Side-chain changes in a minibinder against a Janthinobacterium pilus biosynthesis protein

An isoleucine on one of the target's strands, with binder loop residues gathered around it, is the landmark of this site. The target is the toxin co-regulated pilus biosynthesis protein Q C-terminal domain-containing protein from Janthinobacterium, possibly just one domain of it.

Target sequence: MKPLALLAFSIAGMAMQYAAAAPVVSVSCPQAAPSTWNRPTARLDSVRVLSYPANQPPVDGGALPILAPIREWTSAGTLYQRWDINFDAPRYLFQVDCLYAGTERYLRLDLPGIKQCIAAIQQRTKMVRFQCK

Starting 79-residue binder: MKKKKRYHLVLGPRLDEDGNAVPVQPHIFAKKDRPDRFLVVDPNGNRYDVKIDEEFTIKDKDGKKVKVRIRYLDSDYYD

A model of the two together, with the target as the first chain:
């Protein structure tokens, strides 16, 4: 029985588990709208990335603080947009609105610890993929 | 008929005075009922009141002048 070593290992283990849970932070917009919307055919059709100081959140009915992509390019009939989210994170919050065809409803996801987001927009099909890590 | 167009907001071309591409990520403030007007805030905090398709010059984080234009890429999901 090693109660002191177990206690120190548990404290170090908790700290290592907490720190070793280096965030597998991957955020994506679902292709289908949430099932609770009762819109089974609604598909992701656009995104908007939001960036604002934590003490200045967007107000109802006001302008949205949209972050422009840092780069845009086309390859093989797909438009790509990239965002770099490398601002001073303690003072800024980042979110994405996932927008779906046929409705004004949106899914807003937080982007904690995210460094980069990429949208891929197929020009012929209008299929949109959006993923952050 | 309740058709709605949804647009991908793009910022291009992001060129300096010599025509070289410069990465820049300004904030674009758009009200949902005013799709042709924007407040832009560049990385230095300068503010610009611009229209869609209007060419204008912002500064990047190092103060370099960068020519830009806000455009919609049309999405005809609802047609």
């Amino acid at each position: 029985m090693k109660p002191l070593a177990l206690l120190a290992f548990s404290i170090a283990g908790m700290a290592m588990q907490y720190a070793a849970a280096a965030p597998v932070v991957s955020v994506s917009c679902p292709q289908a709208a949430p099932s609770t919307w009762n819109r089974p055919t609604a598909r992701l059709d656009s995104v908007r990335v939001l960036s604002y100081p934590a003490n200045q959140p967007p107000v109802d009915g006001g302008a949205l603080p949209i972050l422009a992509p840092i780069r845009e390019w086309t390859s093989a009939g797909t438009l790509y947009q990239r965002w770099d989210i490398n601002f001073d994170a303690p003072r800024y919050l980042f979110q994405v609105d996932c927008l779906y065809a046929g409705t004004e409803r949106y899914l807003r996801l937080d982007l904690p610890g995210i460094k980069q987001c990429i949208a891929a927009i197929q020009q012929r099909t209008k299929m949109v993929r959006f993923q952050c890590k | 008929m309740k058709k709605k167009k949804r647009y991908h907001l793009v910022l291009g071309p992001r060129l300096d005075e010599d025509g070289n591409a410069v990465p820049v990520q300004p904030h674009i403030f758009a009200k949902k009922d005013r799709p042709d007007r924007f407040l832009v805030v560049d990385p230095n905090g300068n503010r610009y009141d611009v229209k869609i398709d209007e060419e204008f010059t912002i500064k990047d984080k190092d103060g370099k002048k960068v020519k830009v234009r806000i455009r919609y890429l049309d999405s005809d999901y609802y047609d």

All structures and binding outcomes here are computational estimates, and none has been measured. Each variant is compared with the parent, meaning the best design so far. Mutations are always in the binder, and the residues they contact are the target's.

V10R+Q25R changes a strand valine resting against target E72 and a loop glutamine that lies against L67, D84 and the landmark I70, hydrogen bonding to the D84 backbone. The predicted interaction is greatly weakened. No reliable pose emerges, so it is only an inference that arginine is too long for one or both spots.

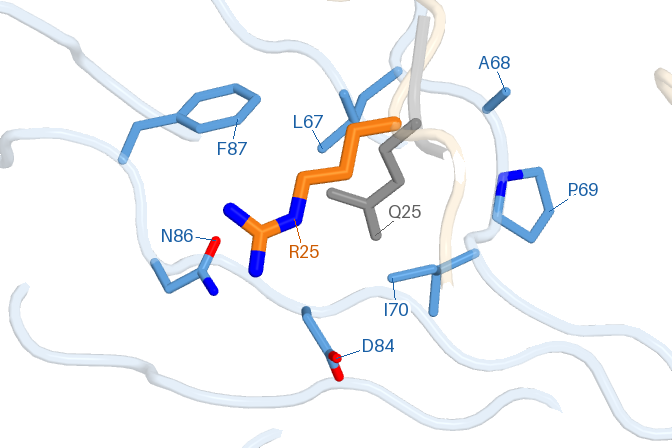
Q25R is overlaid on the parent's pose near target L67, I70 and D84, with the old side chain gray, the new one orange and target residues blue. Each close-up shows one of several predicted models, with close polar atoms joined by dashes; only those that persist from model to model count as bonds in the text.

R14W+P26Y replaces a loop arginine that hydrogen bonds to the backbone of target P69 and I70, and a loop proline that sits against A68 and pairs with its backbone. This binder plausibly binds worse in the model, which cannot place it with confidence. Tryptophan lacks arginine's array of hydrogen-bond donors, and losing proline may loosen the loop.

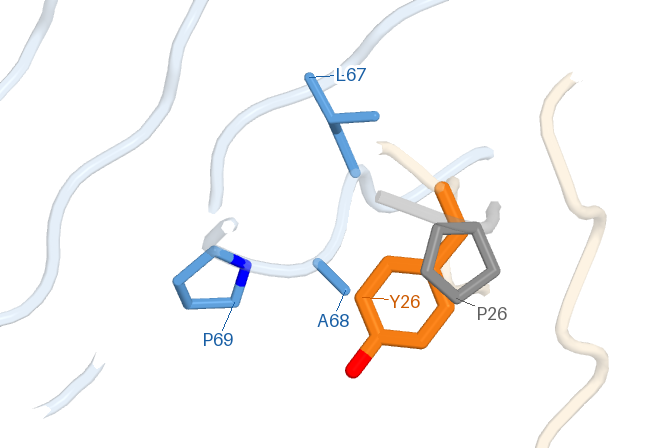
P26Y is overlaid on the parent's pose beside target L67, A68 and P69.

Q25R+P26G alters the neighbors that meet target D84 and A68. The variant is expected to bind less strongly. Its placement is uncertain, but glycine could add flexibility just where arginine disturbs the glutamine's fit.

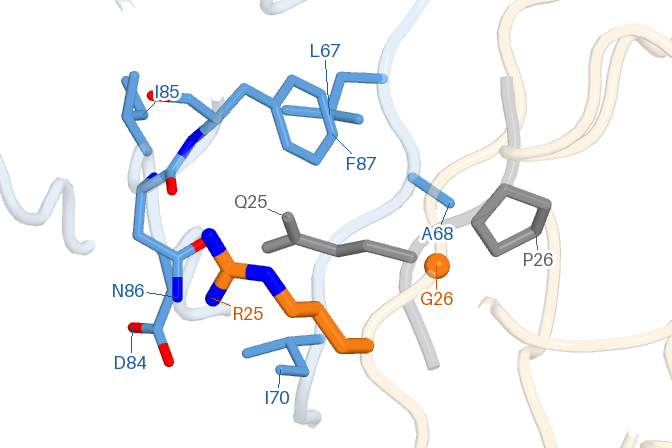
Q25R+P26G is laid onto the parent's pose near target L67, A68, I70 and D84.

Q25R+H27Q changes the same glutamine along with a strand histidine that hydrogen bonds to target S51 and touches L67. Computed affinity is much lower, with no dependable pose. The recurring arginine at 25 is a suspect, although it has not appeared alone.

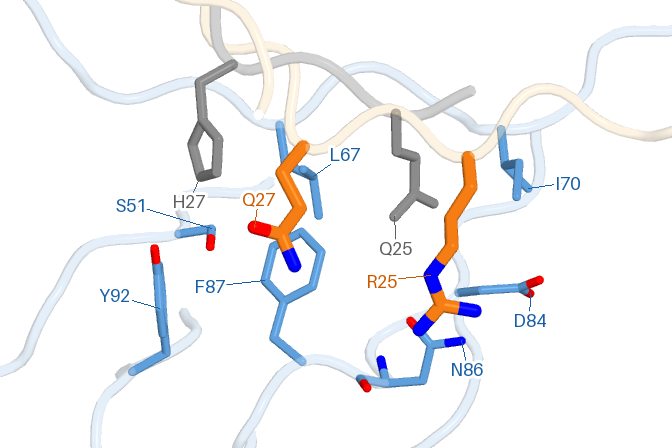
Q25R+H27Q is laid onto the parent's pose near target S51, L67 and D84.

L9F+V10A changes the first strand, where L9 makes a backbone hydrogen bond to target Q81 and V10 meets E72. Predicted binding is essentially unchanged, and the parent stays. F9 keeps the bond and adds packing against target I66, while A10 only grazes E72 and Q81, so a gain and a loss may cancel.

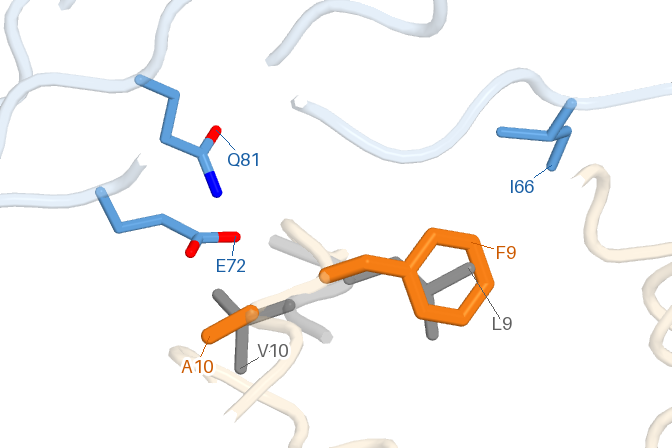
L9F+V10A is shown with target I66, E72 and Q81.

A30D+Y77F replaces a strand alanine that brushes target A63 and L64, and a loop tyrosine lying against D45 and A101. The modelled interaction is greatly weakened, and no clear pose remains. A charge beside nonpolar residues could be costly, as could removing a hydroxyl near target D45.

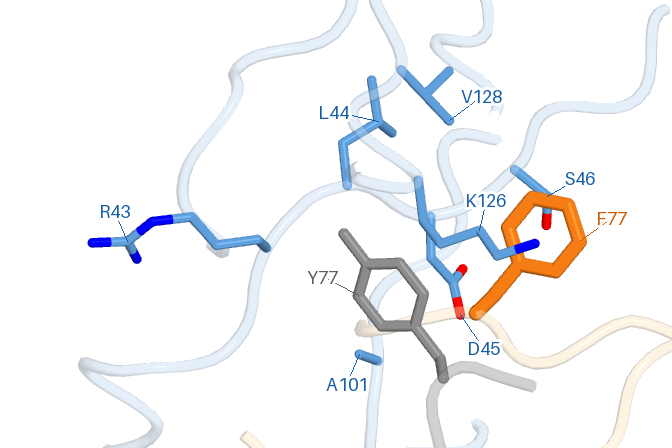
Y77F is overlaid on the parent's pose near target D45, A101 and K126.

L9T+G12R changes the leucine bonded to target Q81 and a glycine on the same strand that just reaches E72. The binder plausibly binds far worse, by prediction. With no trustworthy pose, crowding by arginine and a poorer fit for the smaller, polar threonine are both possible causes.

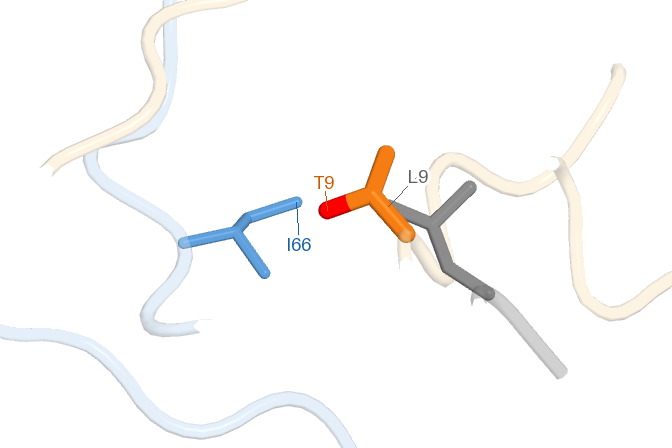
L9T is shown beside target I66.

F29I+K31R alters a strand phenylalanine lying over target A63 and P65, and a loop lysine against A63. The variant is expected to bind less strongly. Its contacts are unresolved, though isoleucine may cover the target's proline less well than a flat ring does.

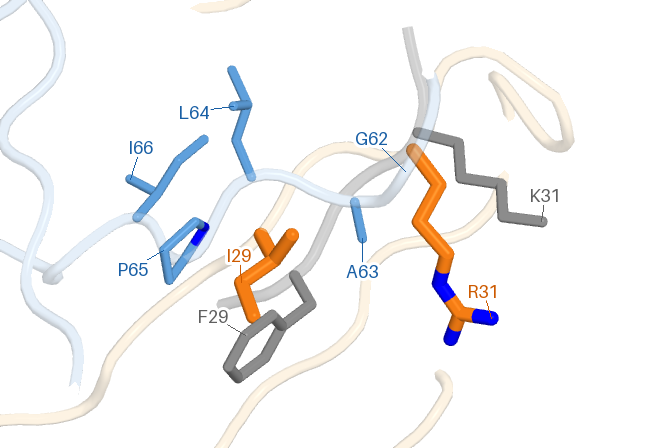
F29I+K31R is laid onto the parent's pose along target G62 to I66.

K31F+D74R replaces that lysine on target A63 and a loop aspartate in marginal contact with K126. Predicted affinity is higher, and this becomes the parent. F31 rests on A63, while R74 has no consistent partner. A ring may suit alanine's methyl group better than lysine does, but the charge change at 74 could also contribute.

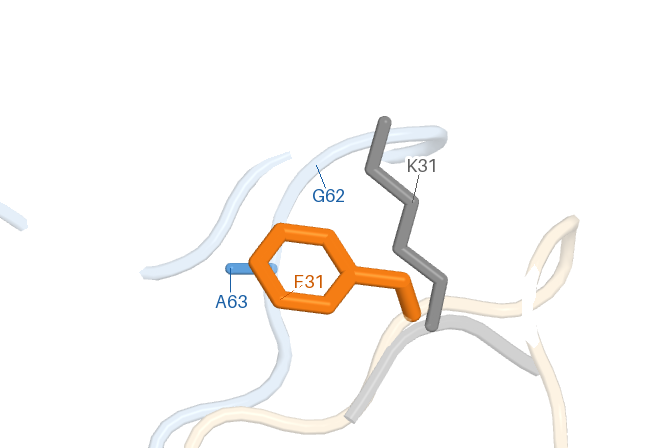
K31F is shown with target G62 and A63.

R14M+H27V removes the arginine that bonds to the target backbone at P69 and I70, now also salt bridged to E72, and the histidine bonded to S51. Modelled binding is essentially unchanged, so neither mutation is kept. M14 makes no lasting contact, V27 meets target P65, and the pose shifts. Binder R6 gains a salt bridge to target E104 while binder L9 loses its bond to Q81. The new contacts may offset the lost ones.

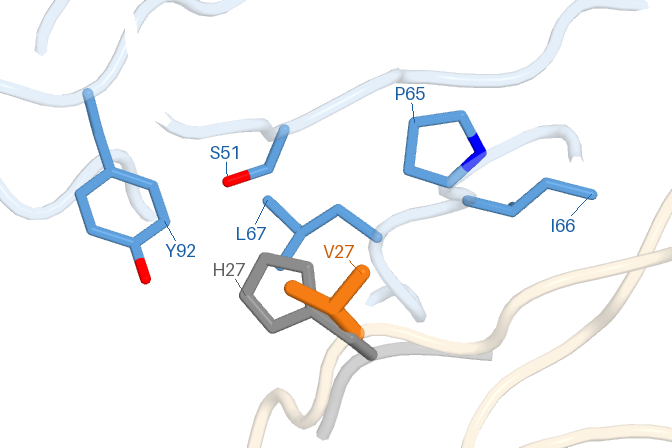
H27V is shown among target S51, P65 and L67.

Q25M+F31K replaces the glutamine, here bonded to the backbone of both target I70 and D84, and swaps the ring on A63 back to lysine. The predicted interaction is greatly weakened, with no settled pose. Methionine is about glutamine's size but cannot supply its amide hydrogen bonds, and the reversion may add to the loss.

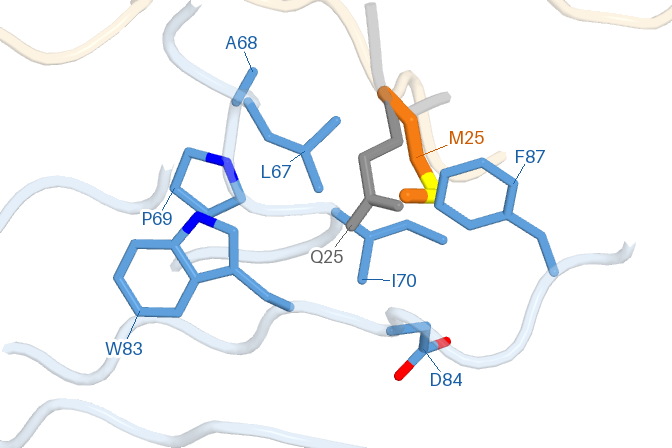
Q25M is overlaid on the parent's pose near target L67, I70 and D84.

L11I+Q25S changes that glutamine and a strand leucine that touches target A68 and makes a backbone hydrogen bond to E72. In the model, this binder plausibly binds much worse and has no reliable placement. Serine may be too short to reach the target backbone, and isoleucine's branching may fit differently.

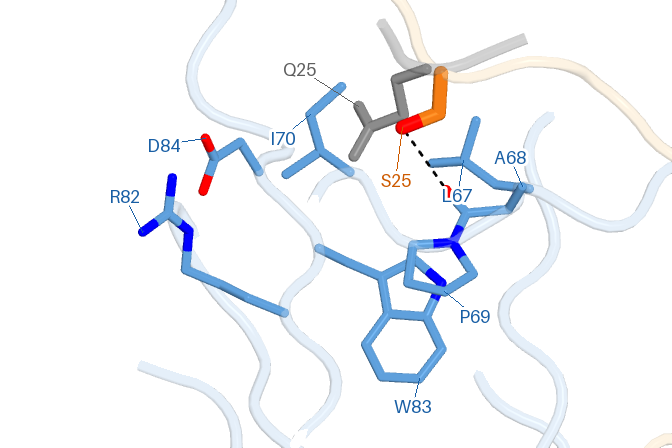
Q25S is shown with target L67, I70 and D84.

H27L+K32P replaces the histidine on target S51 and L67, and a loop lysine with no regular target contact. The variant is expected to bind more strongly and becomes the parent. L27 lies against target P65, and P32 reaches G61. As with valine earlier, nonpolar packing seems an acceptable trade for histidine's hydrogen bonds. Proline may also steady the loop, so the credit cannot be assigned.

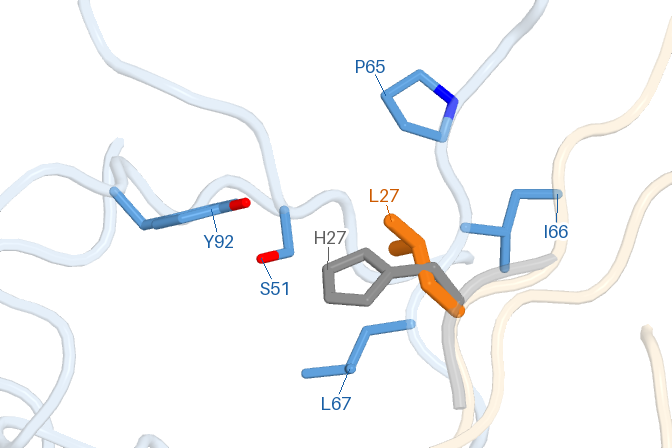
H27L is shown among target S51, P65 and L67.

L11I+R14L changes the leucine on target A68 and the arginine spanning P69 to E72. Computed affinity is lower. The pose shifts, I11 meets target I66, and L14 has no stable contact. Binder K4 loses its salt bridge to target E104 as binder R6 gains one. Losing R14's polar contacts may go uncompensated here, unlike in R14M+H27V, though L11I could also be responsible.

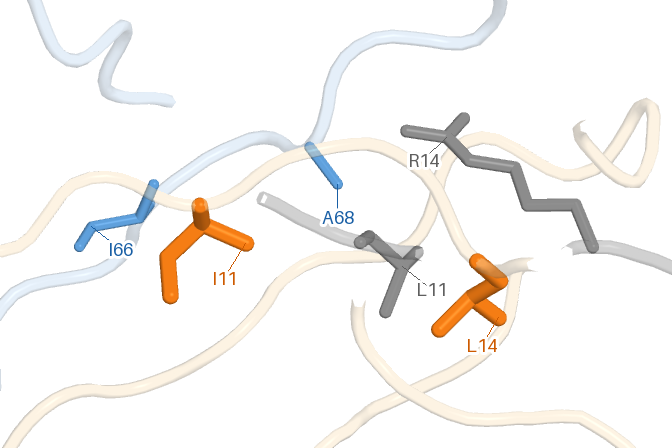
L11I+R14L is shown near target I66 and A68, with the parent laid onto the new pose.

R6H+Q25R replaces a loop arginine that forms a salt bridge with target D45 and bonds to the backbone of Y100 and T103, along with the glutamine on I70 and D84. Predicted binding is greatly weakened, and the pose is uncertain. Histidine, shorter and mostly neutral, probably cannot keep the salt bridge, though Q25R alone might account for the drop.

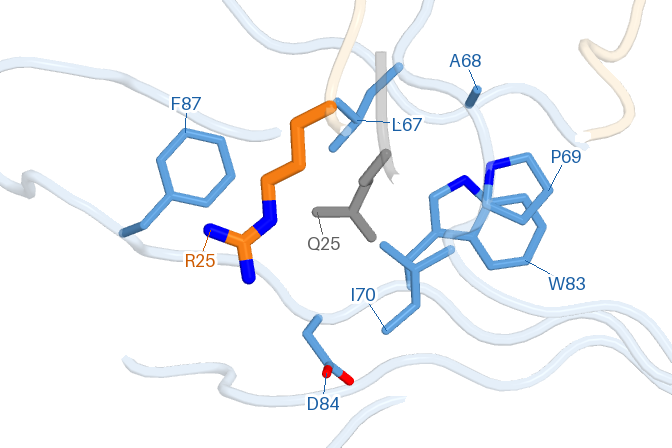
Q25R is shown near target L67, I70 and D84.

V24I+Y78H alters two loop residues, a valine that skims target P69 and I70 and a tyrosine against T103. The modelled interaction is strengthened, and both mutations are carried forward. I24 forms a backbone-to-backbone hydrogen bond with I70, while H78 has no steady partner. Binder R6 gains contacts with target S46 and R48, and binder H8 gains packing on V47 but loses a bond to S46. The benefit may come from better seating of the backbone, prompted by either mutation.

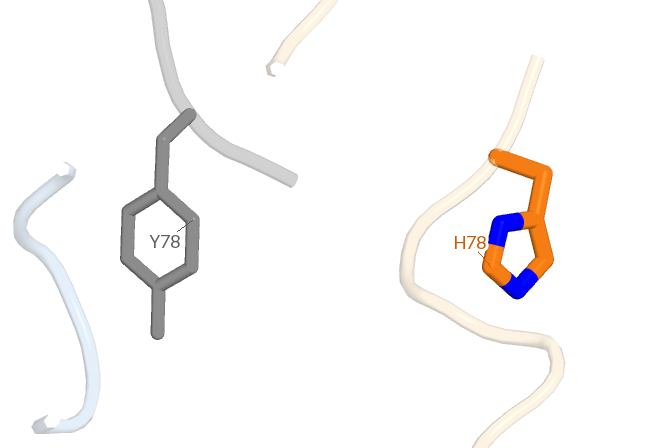
Y78H is shown with the parent laid onto the new pose and no target residue close enough to draw.

R14Q+F31W changes the arginine along target P69 to E72 and the phenylalanine on A63. By prediction, this binder plausibly binds far worse. Q14 keeps only the bond to the P69 backbone, while W31 still rests on A63, and binder R6, P23 and R74 each lose some packing. The missing salt bridge to target E72 may matter, but R14M+H27V tolerates its loss, so tryptophan's bulk is also a suspect.

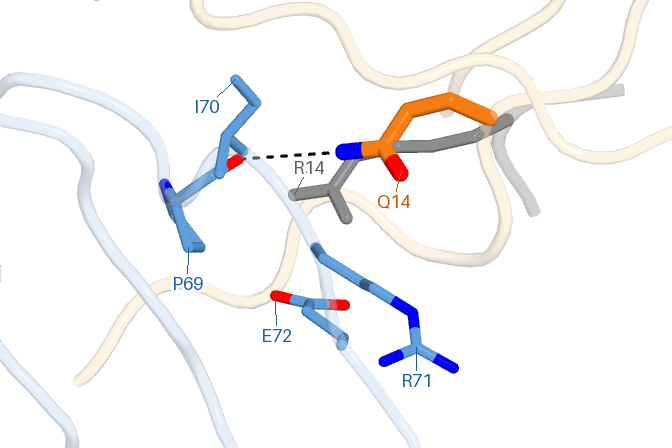
R14Q is shown with target P69, I70, R71 and E72.

The best design overall carries V24I+H27L+K31F+K32P+D74R+Y78H. It is predicted to bind far better than the start, and its interface is modelled with confidence.

Final sequence: MKKKKRYHLVLGPRLDEDGNAVPIQPLIFAFPDRPDRFLVVDPNGNRYDVKIDEEFTIKDKDGKKVKVRIRYLRSDYHD

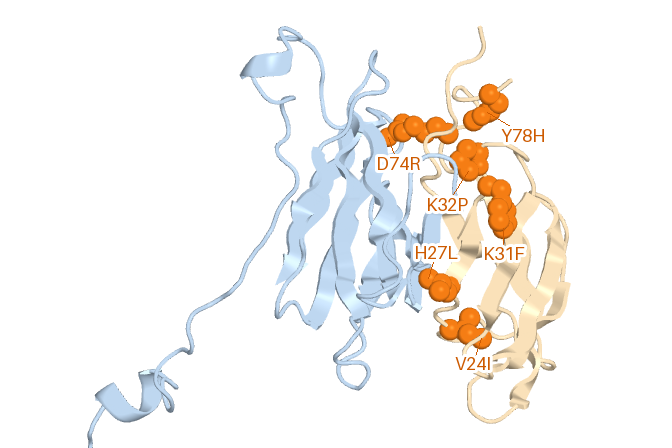
The final complex has the target in pale blue and the binder in pale orange, with side chains that differ from the start as orange spheres.

The predictions favor a binder whose backbone at 24, 26, 28 and 30 pairs with target I70, A68, I66 and L64. Along that edge they favor nonpolar side chains, with leucine at 27 and phenylalanine at 29 over target P65, and phenylalanine at 31 on A63. They also favor polar groups with reach: glutamine at 25 for the target backbone at I70 and D84, arginine at 6 for D45, and arginine at 14 for P69 to E72, although one shifted pose does without the last. On the binder's first strand, leucine or phenylalanine suits 9, and leucine suits 11.

The clearest thing to avoid is replacing binder Q25, since every variant that does so is predicted to bind worse. New charges at binder positions 10, 12 and 30 and tryptophan at 31 also look risky, though each comes with a second mutation that may share the blame.